Designing a minibinder against a PUA domain-containing protein

The target was a PUA domain-containing protein from Pseudomonadota.

Target sequence: MTDSLILDVDEGKALAPGHSLLSIGVTAVEGDFERGEAVACRTADGREIARGLVNYSSPEARRIARKPSGEIEAILGNIDEPELIHRDNMVLR

Starting binder: SLEEIEYPMFKRMLLEIVLYLAGKSSVSKEVKKEAKDLHAEVKKERVATEDHKERAKEILKKQ

Predicted complex (target, then binder):
Amino acid sequence: MTDSLILDVDEGKALAPGHSLLSIGVTAVEGDFERGEAVACRTADGREIARGLVNYSSPEARRIARKPSGEIEAILGNIDEPELIHRDNMVLR
Amino acid sequence: SLEEIEYPMFKRMLLEIVLYLAGKSSVSKEVKKEAKDLHAEVKKERVATEDHKERAKEILKKQ
């Protein structure tokens, strides 16, 4: 799977059942995807630690990567969800 | 065992199927879409009918 969100170390360690993925924890975005598509969540060394259905497209995710969720509306001009991937739409590896 | 699964577990199983198929380049876009649509339909309707369960079995046979 080439569509990926690259996580910082702290977000990678915090990801657990019941934990949603926030934009501030994402350091890079790989591939091309639309809202609602499946993506991998990877550590910097390429290890896949989760997969999920993403709330934002790849261009949107690139713009909000490393940004707090409170900045999403200002950056994108709208807000749908505060998380990049909601915990109910994510599977840990 | 699909016949014994209640809605919350069935919804979770469909999510796992969607994410599994998405990582398989050998699976057609059409089969991937079928899985995504079924998952979305089950979430929207908040039920796990026998028809839904049969569709899940057919999707898994196509991979």

All structures and outcomes below were computed predictions, and none was confirmed by experiment.

The first variant combined E6K, E16Y, A22F and H39F. On binder helix 1, E6 had no stable partner, E16 lay against target V91, and A22 grazed target M1 and A38, while H39 on helix 2 brushed target L53 and N89. Introducing these mutations decreased the predicted affinity, so the starting design stayed. Y16 still met target V91, F22 leaned on E37 and A38, and F39 rested on L53. The added aromatic packing brought no net benefit, and the contacts did not reveal which mutation was costly.

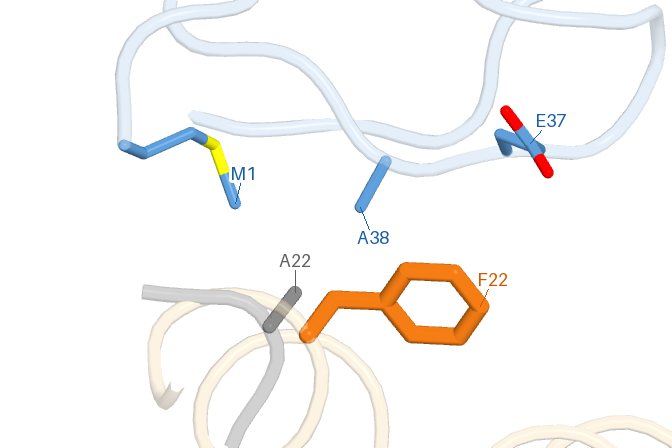
A22F beside target M1, E37 and A38, with the old side chain gray, the new one orange and target residues blue. Only one of the repeated predictions is pictured each time, with dashes for its possible hydrogen bonds; some don't hold up in repeat predictions, and the text doesn't count them.

Next came I5E, R12Q, A22P and R55K. Binder R12 had hydrogen-bonded to the backbone of target M90 and A22 sat at the rim, whereas I5 and R55 made no lasting contact. With these changes, the modelled interaction was undermined. Q12 only skimmed target V91 and P22 disengaged, although binder K11 gained a salt bridge to target D88 and binder Y20 settled against target R51 and V91. The lost hydrogen bond or the strain of a proline in helix 1 could have outweighed those gains.

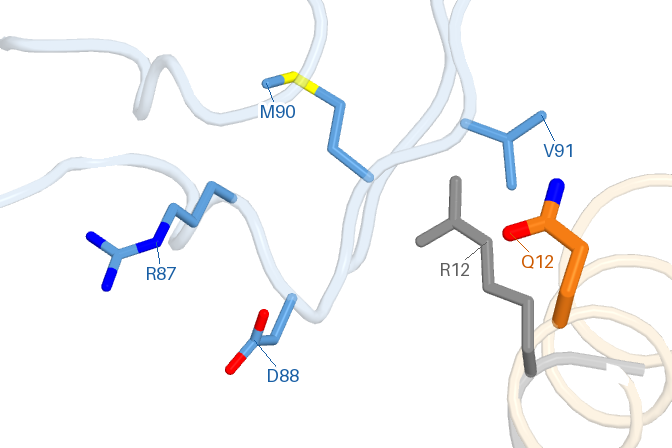
R12Q with target R87, D88, M90 and V91.

Another variant carried R12K, E16Y, L21G and V47K, changing the binder residues that met target M90 and V91 along with two that had no partner. For predicted binding, the set was detrimental. The binder shifted, K12 made no stable contact, and binder K43 lost its hydrogen bond to target N89. New interactions, including a salt bridge from K47 in a binder loop to target E81, did not compensate. Lysine may have been too short to replace arginine, though glycine could also have loosened helix 1.

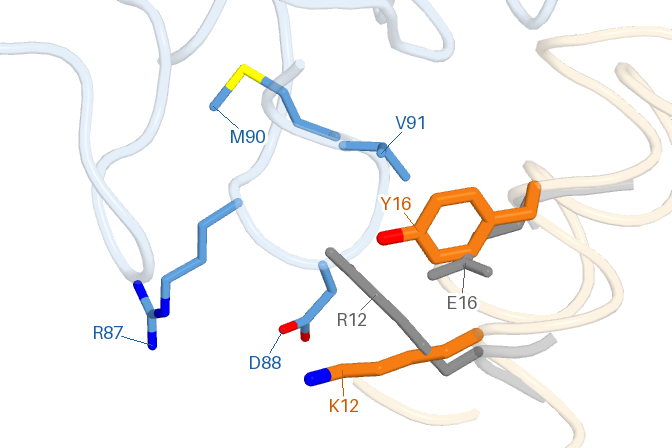
R12K and E16Y with target R87, D88, M90 and V91.

A22E was then tried alone, replacing the alanine that lightly touched target M1 and A38. The prediction was that it weakened binding greatly, and the binder could no longer be placed reliably. With no trustworthy contacts to inspect, I could only suspect that a longer, charged side chain fitted poorly in a spot suited to a methyl group.

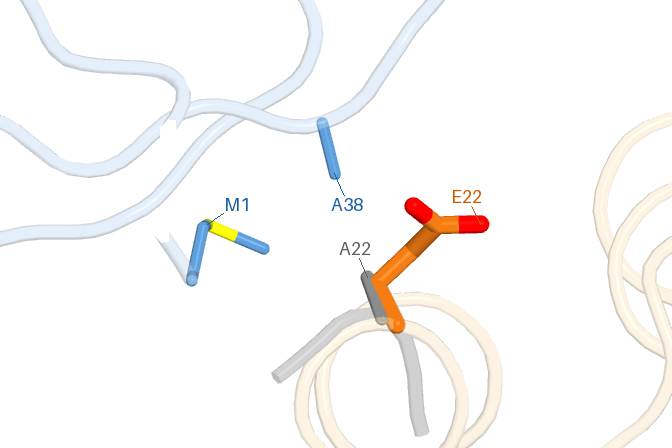
A22E near target M1 and A38.

L19Y altered the middle of the interface, where binder L19 nestled against target A38, R51, G52, L53 and V91 and made a backbone hydrogen bond to R51. The result was a large loss in computed binding relative to the starting design. No dependable binding position emerged, probably because the tyrosine ring was too bulky for the space that leucine filled.

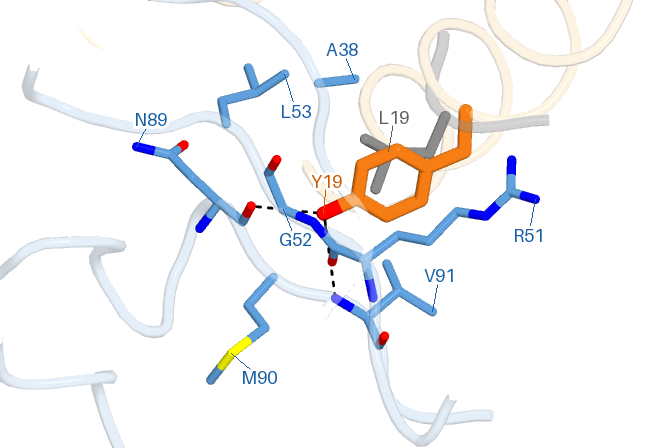
L19Y with target A38, R51, G52, L53 and V91 among its surroundings.

R12H, V18A, Y20R and K36E came together. Besides the bond from binder R12 to target M90, these positions offered only glancing contacts: V18 with target L53, Y20 with R51, and K36 with G36 and E37. In short, binding was expected to be far worse. The complex had no well-defined arrangement, so the loss of R12 could not be separated from the smaller side chain or the altered charges.

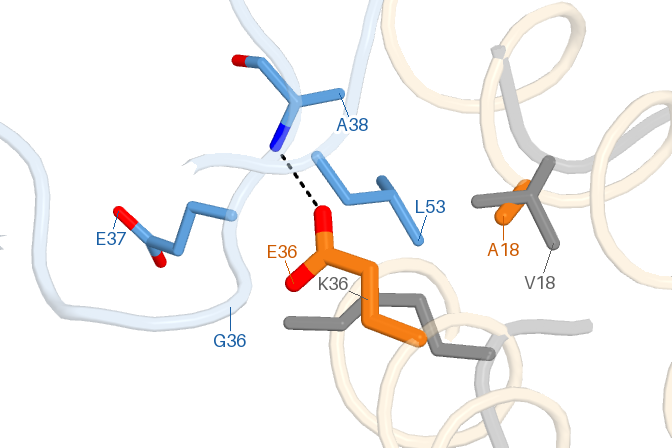
K36E and V18A with target G36, E37, A38 and L53.

Y20E replaced the helix 1 tyrosine that brushed target R51. Introducing it increased the predicted affinity, and this variant became the best design so far. E20 touched R51 just as lightly, so direct contacts did not explain the gain. A negative charge near that arginine may have helped, since electrostatic attraction does not require close packing.

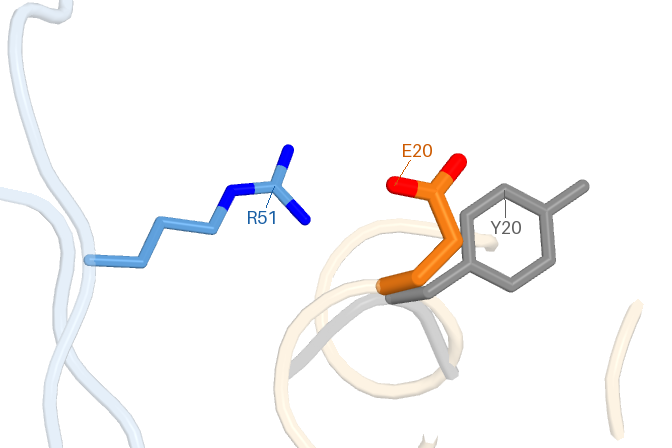
Y20E beside target R51.

On that background, L15I changed a binder leucine lying against target L53, N89 and V91. Once it was made, the modelled interaction weakened, and leucine was retained. I15 kept L53 and N89 but lost V91, while binder L19 picked up target M90. Isoleucine branches closer to the backbone, and in this setting it apparently covered the patch less well.

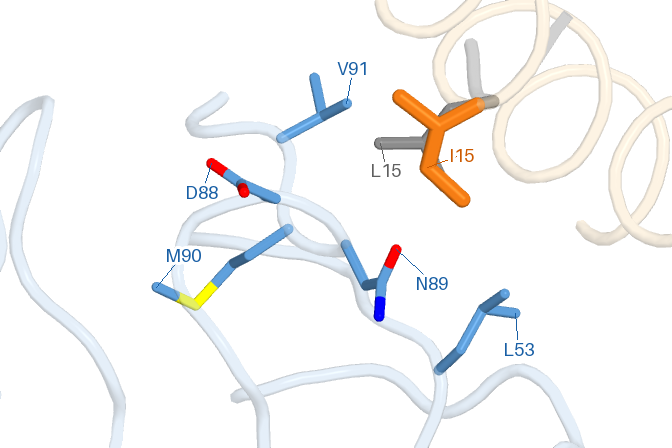
L15I with target L53, D88, N89, M90 and V91.

L19N returned to the binder leucine seated among the target strands at A38, R51 to L53, and V91. For predicted binding, it was severely detrimental. As with tyrosine, no reliable complex was found. Asparagine is close to leucine in shape but polar, which suggested that this site needed hydrophobic character as well as a suitable size.

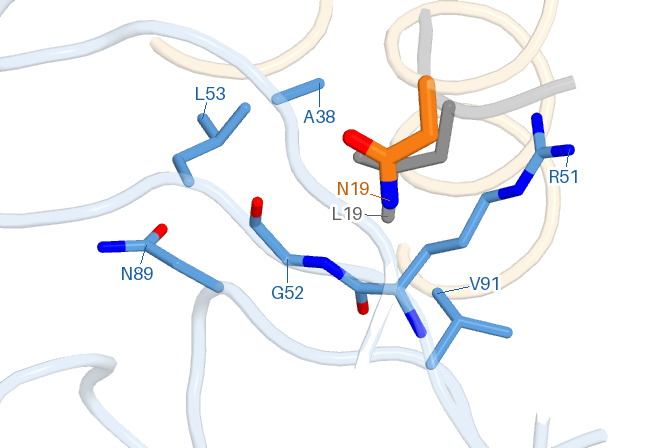
L19N with target A38, R51, G52, L53, N89 and V91.

The next variant combined E20F, E45D, H52E and I59E. Only binder E20 had reached the target, grazing R51; the others lay on helices 2 and 3 without stable partners. The prediction pointed to much weaker binding. F20 still grazed R51, but binder L19 came away from target L53. Removing the charge at position 20 may have hurt, as might putting a charge in place of hydrophobic I59 if that residue supported the fold.

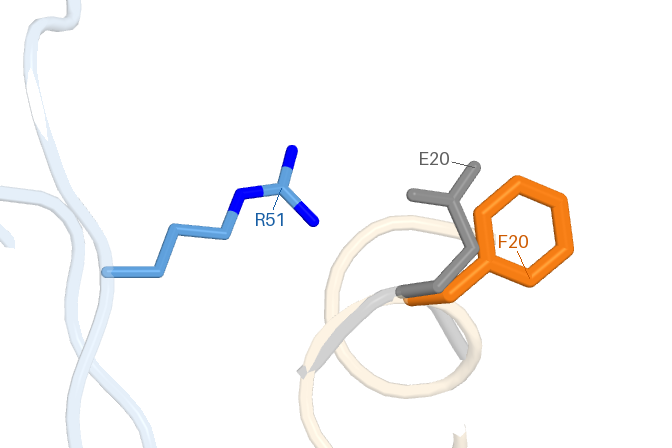
E20F beside target R51.

L15K and G23P both fell in helix 1, where L15 covered target L53, N89 and V91 and G23 skimmed target M1 and R51. Computed binding showed a large loss relative to the best design so far. The binder docked differently, with K15 retaining only V91 and P23 keeping the same faint contacts. A charge on a largely hydrophobic patch and a proline in a helix were both plausible causes.

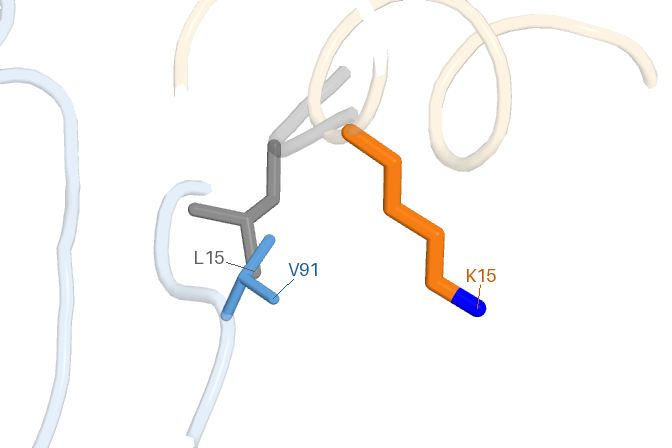
L15K near target V91, with the old binder laid onto the new pose.

L19A and K36T shortened the binder's central leucine and the helix 2 lysine that brushed target G36 and E37. Put briefly, much poorer binding was predicted. A19 kept the backbone hydrogen bond to target R51 and still met R51 and V91, but no longer reached A38, G52 or L53. T36 lost touch, while binder A22 moved against target M1. Lost packing at position 19 seemed the likelier cause, although K36T could have contributed.

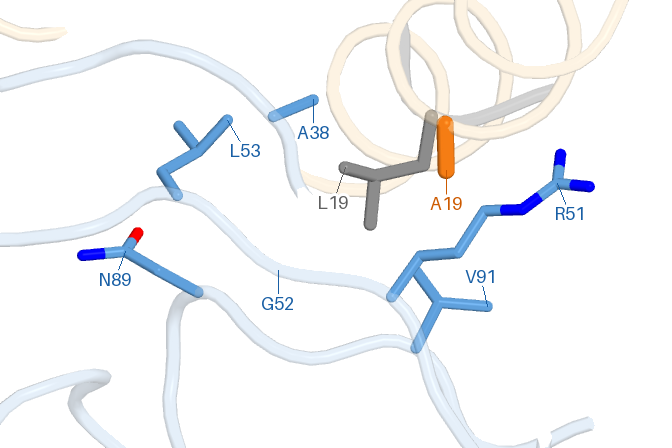
L19A with target A38, R51, G52, L53, N89 and V91.

K11R on helix 1 and D51E on helix 3 were conservative changes at positions with no lasting target contact. Introducing them raised the predicted affinity, and both were carried forward. R11 lay against target D88 and hydrogen-bonded to its backbone, and binder L15 gained contact with target M90. Arginine's longer reach toward this target loop was a reasonable explanation, though it was not tested apart from D51E.

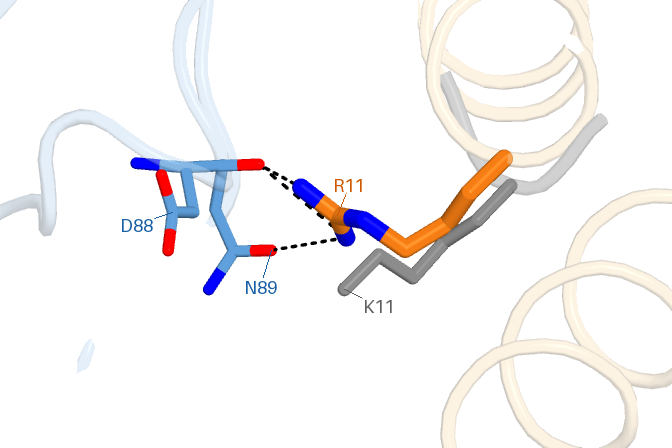
K11R with target D88 and N89.

P8E replaced a helix 1 proline that had no stable contact with the target. Once it was made, the modelled interaction was strengthened, and E8 joined the best design so far. The glutamate found no target partner either, so the effect was presumably indirect. Proline lacks the amide hydrogen used in helical hydrogen bonding, and removing it may have steadied the helix carrying R12, L15 and L19.

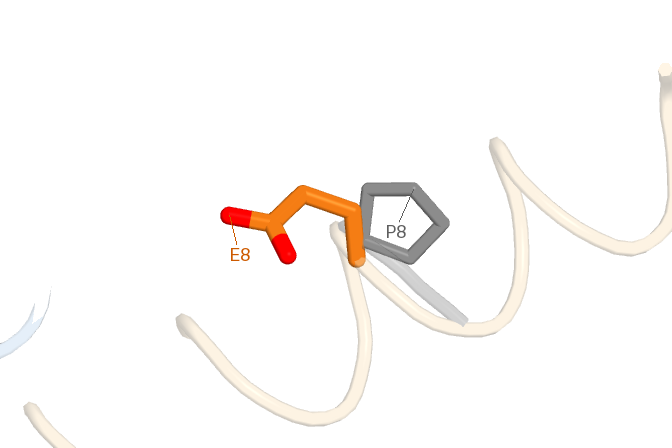
P8E, with no target residue close enough to be drawn.

E20L removed the binder glutamate, which by now formed a salt bridge with target R93. For predicted binding this was detrimental, and E20 stayed. L20 merely grazed target R51, and binder L19 lost its packing against target L53, as it had in the variant containing E20F. This supported the idea that an acidic side chain suited the nearby target arginines better than a hydrophobic one.

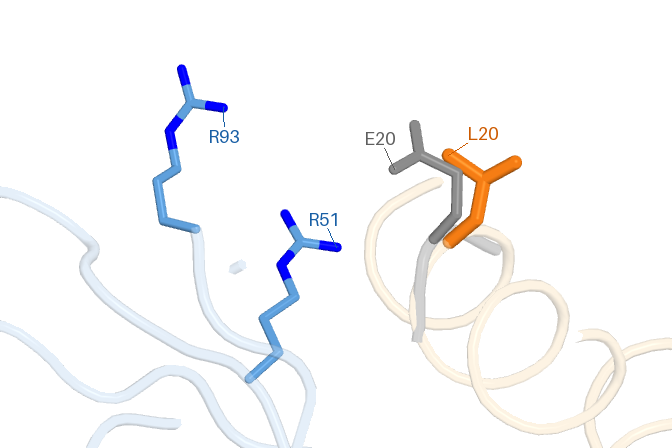
E20L with target R51 and R93.

L15M and K36H changed the binder leucine over target L53, N89 and V91 and the lysine beside target G36 and E37. The pair was expected to weaken binding greatly. H36 gained a hydrogen bond to the G36 backbone, but M15 let go of L53. Binder R12, E16 and E20 also lost their respective contacts with target M90, V91 and R93. Either mutation may have disturbed the seating of helix 1.

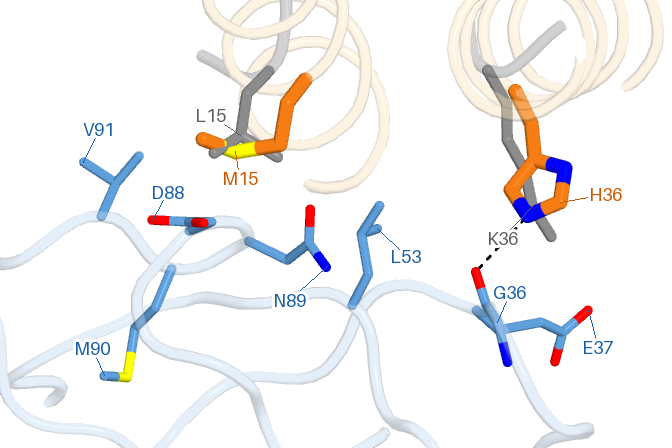
L15M and K36H with target G36, E37, L53, D88, N89, M90 and V91.

R11G, L15I, A40F and A56L were then combined. Binder R11 had bonded to the backbone of target D88 and L15 covered target L53, N89 and V91, while A40 and A56 had no stable partners. The result was a gain in computed binding over the best design so far, and all four were kept. G11 made no contact, but I15 held all of leucine's partners this time. Binder F40, V18 and K36 closed around target L53, while L19 exchanged target A38 for M90 and E20 lost its salt bridge. Better burial of L53 may have outweighed the losses, though no mutation could be credited alone. Since L15I had been unfavorable by itself, its fit probably depended on its neighbors.

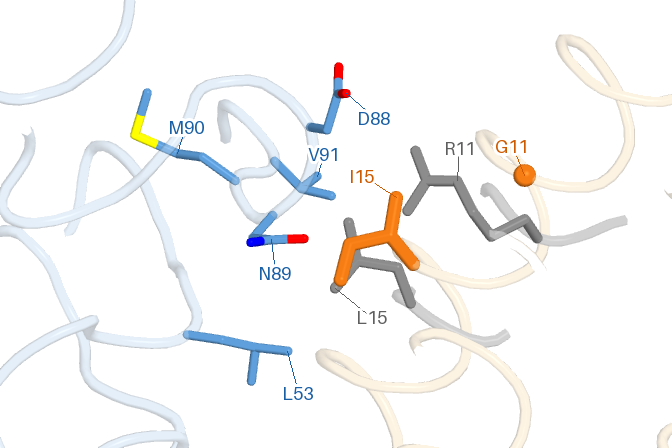
L15I and R11G with target L53, D88, N89, M90 and V91.

That variant was the best overall, with a confidently modelled interface and far better predicted binding than the start. It carried P8E, R11G, L15I, Y20E, A40F, D51E and A56L.

Final binder: SLEEIEYEMFGRMLIEIVLELAGKSSVSKEVKKEAKDLHFEVKKERVATEEHKERLKEILKKQ

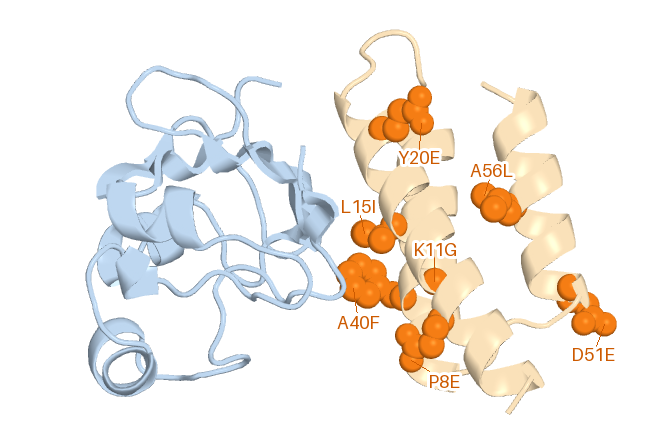
The whole final complex, with the target pale blue, the binder pale orange and side chains that differ from the start as orange spheres.

Taken together, the predictions favored a hydrophobic face on binder helix 1 laid across the target strands around L53 and V91. Position 19 called for leucine, since variants with a larger, smaller or polar residue there all fared far worse. Position 15 suited leucine or, in the final context, isoleucine, with V18 and F40 adding cover over target L53. Polar contacts ringed this core in the final model: binder R12 and K36 hydrogen-bonded to the backbones of target M90 and G36, binder H39 bonded to target N89, and binder K43 formed a salt bridge with target D88. Binder E16 still rested on target V91.

The predictions also favored glutamate at binder position 20, near the target's arginines, a small alanine at 22, and a helix 1 free of proline. The contact made by R11 was dispensable in the final combination. Replacing R12, putting lysine or methionine at 15, and putting tyrosine at 16 appeared only in variants with weaker predicted binding, so they looked best avoided, although each was tried only alongside other mutations.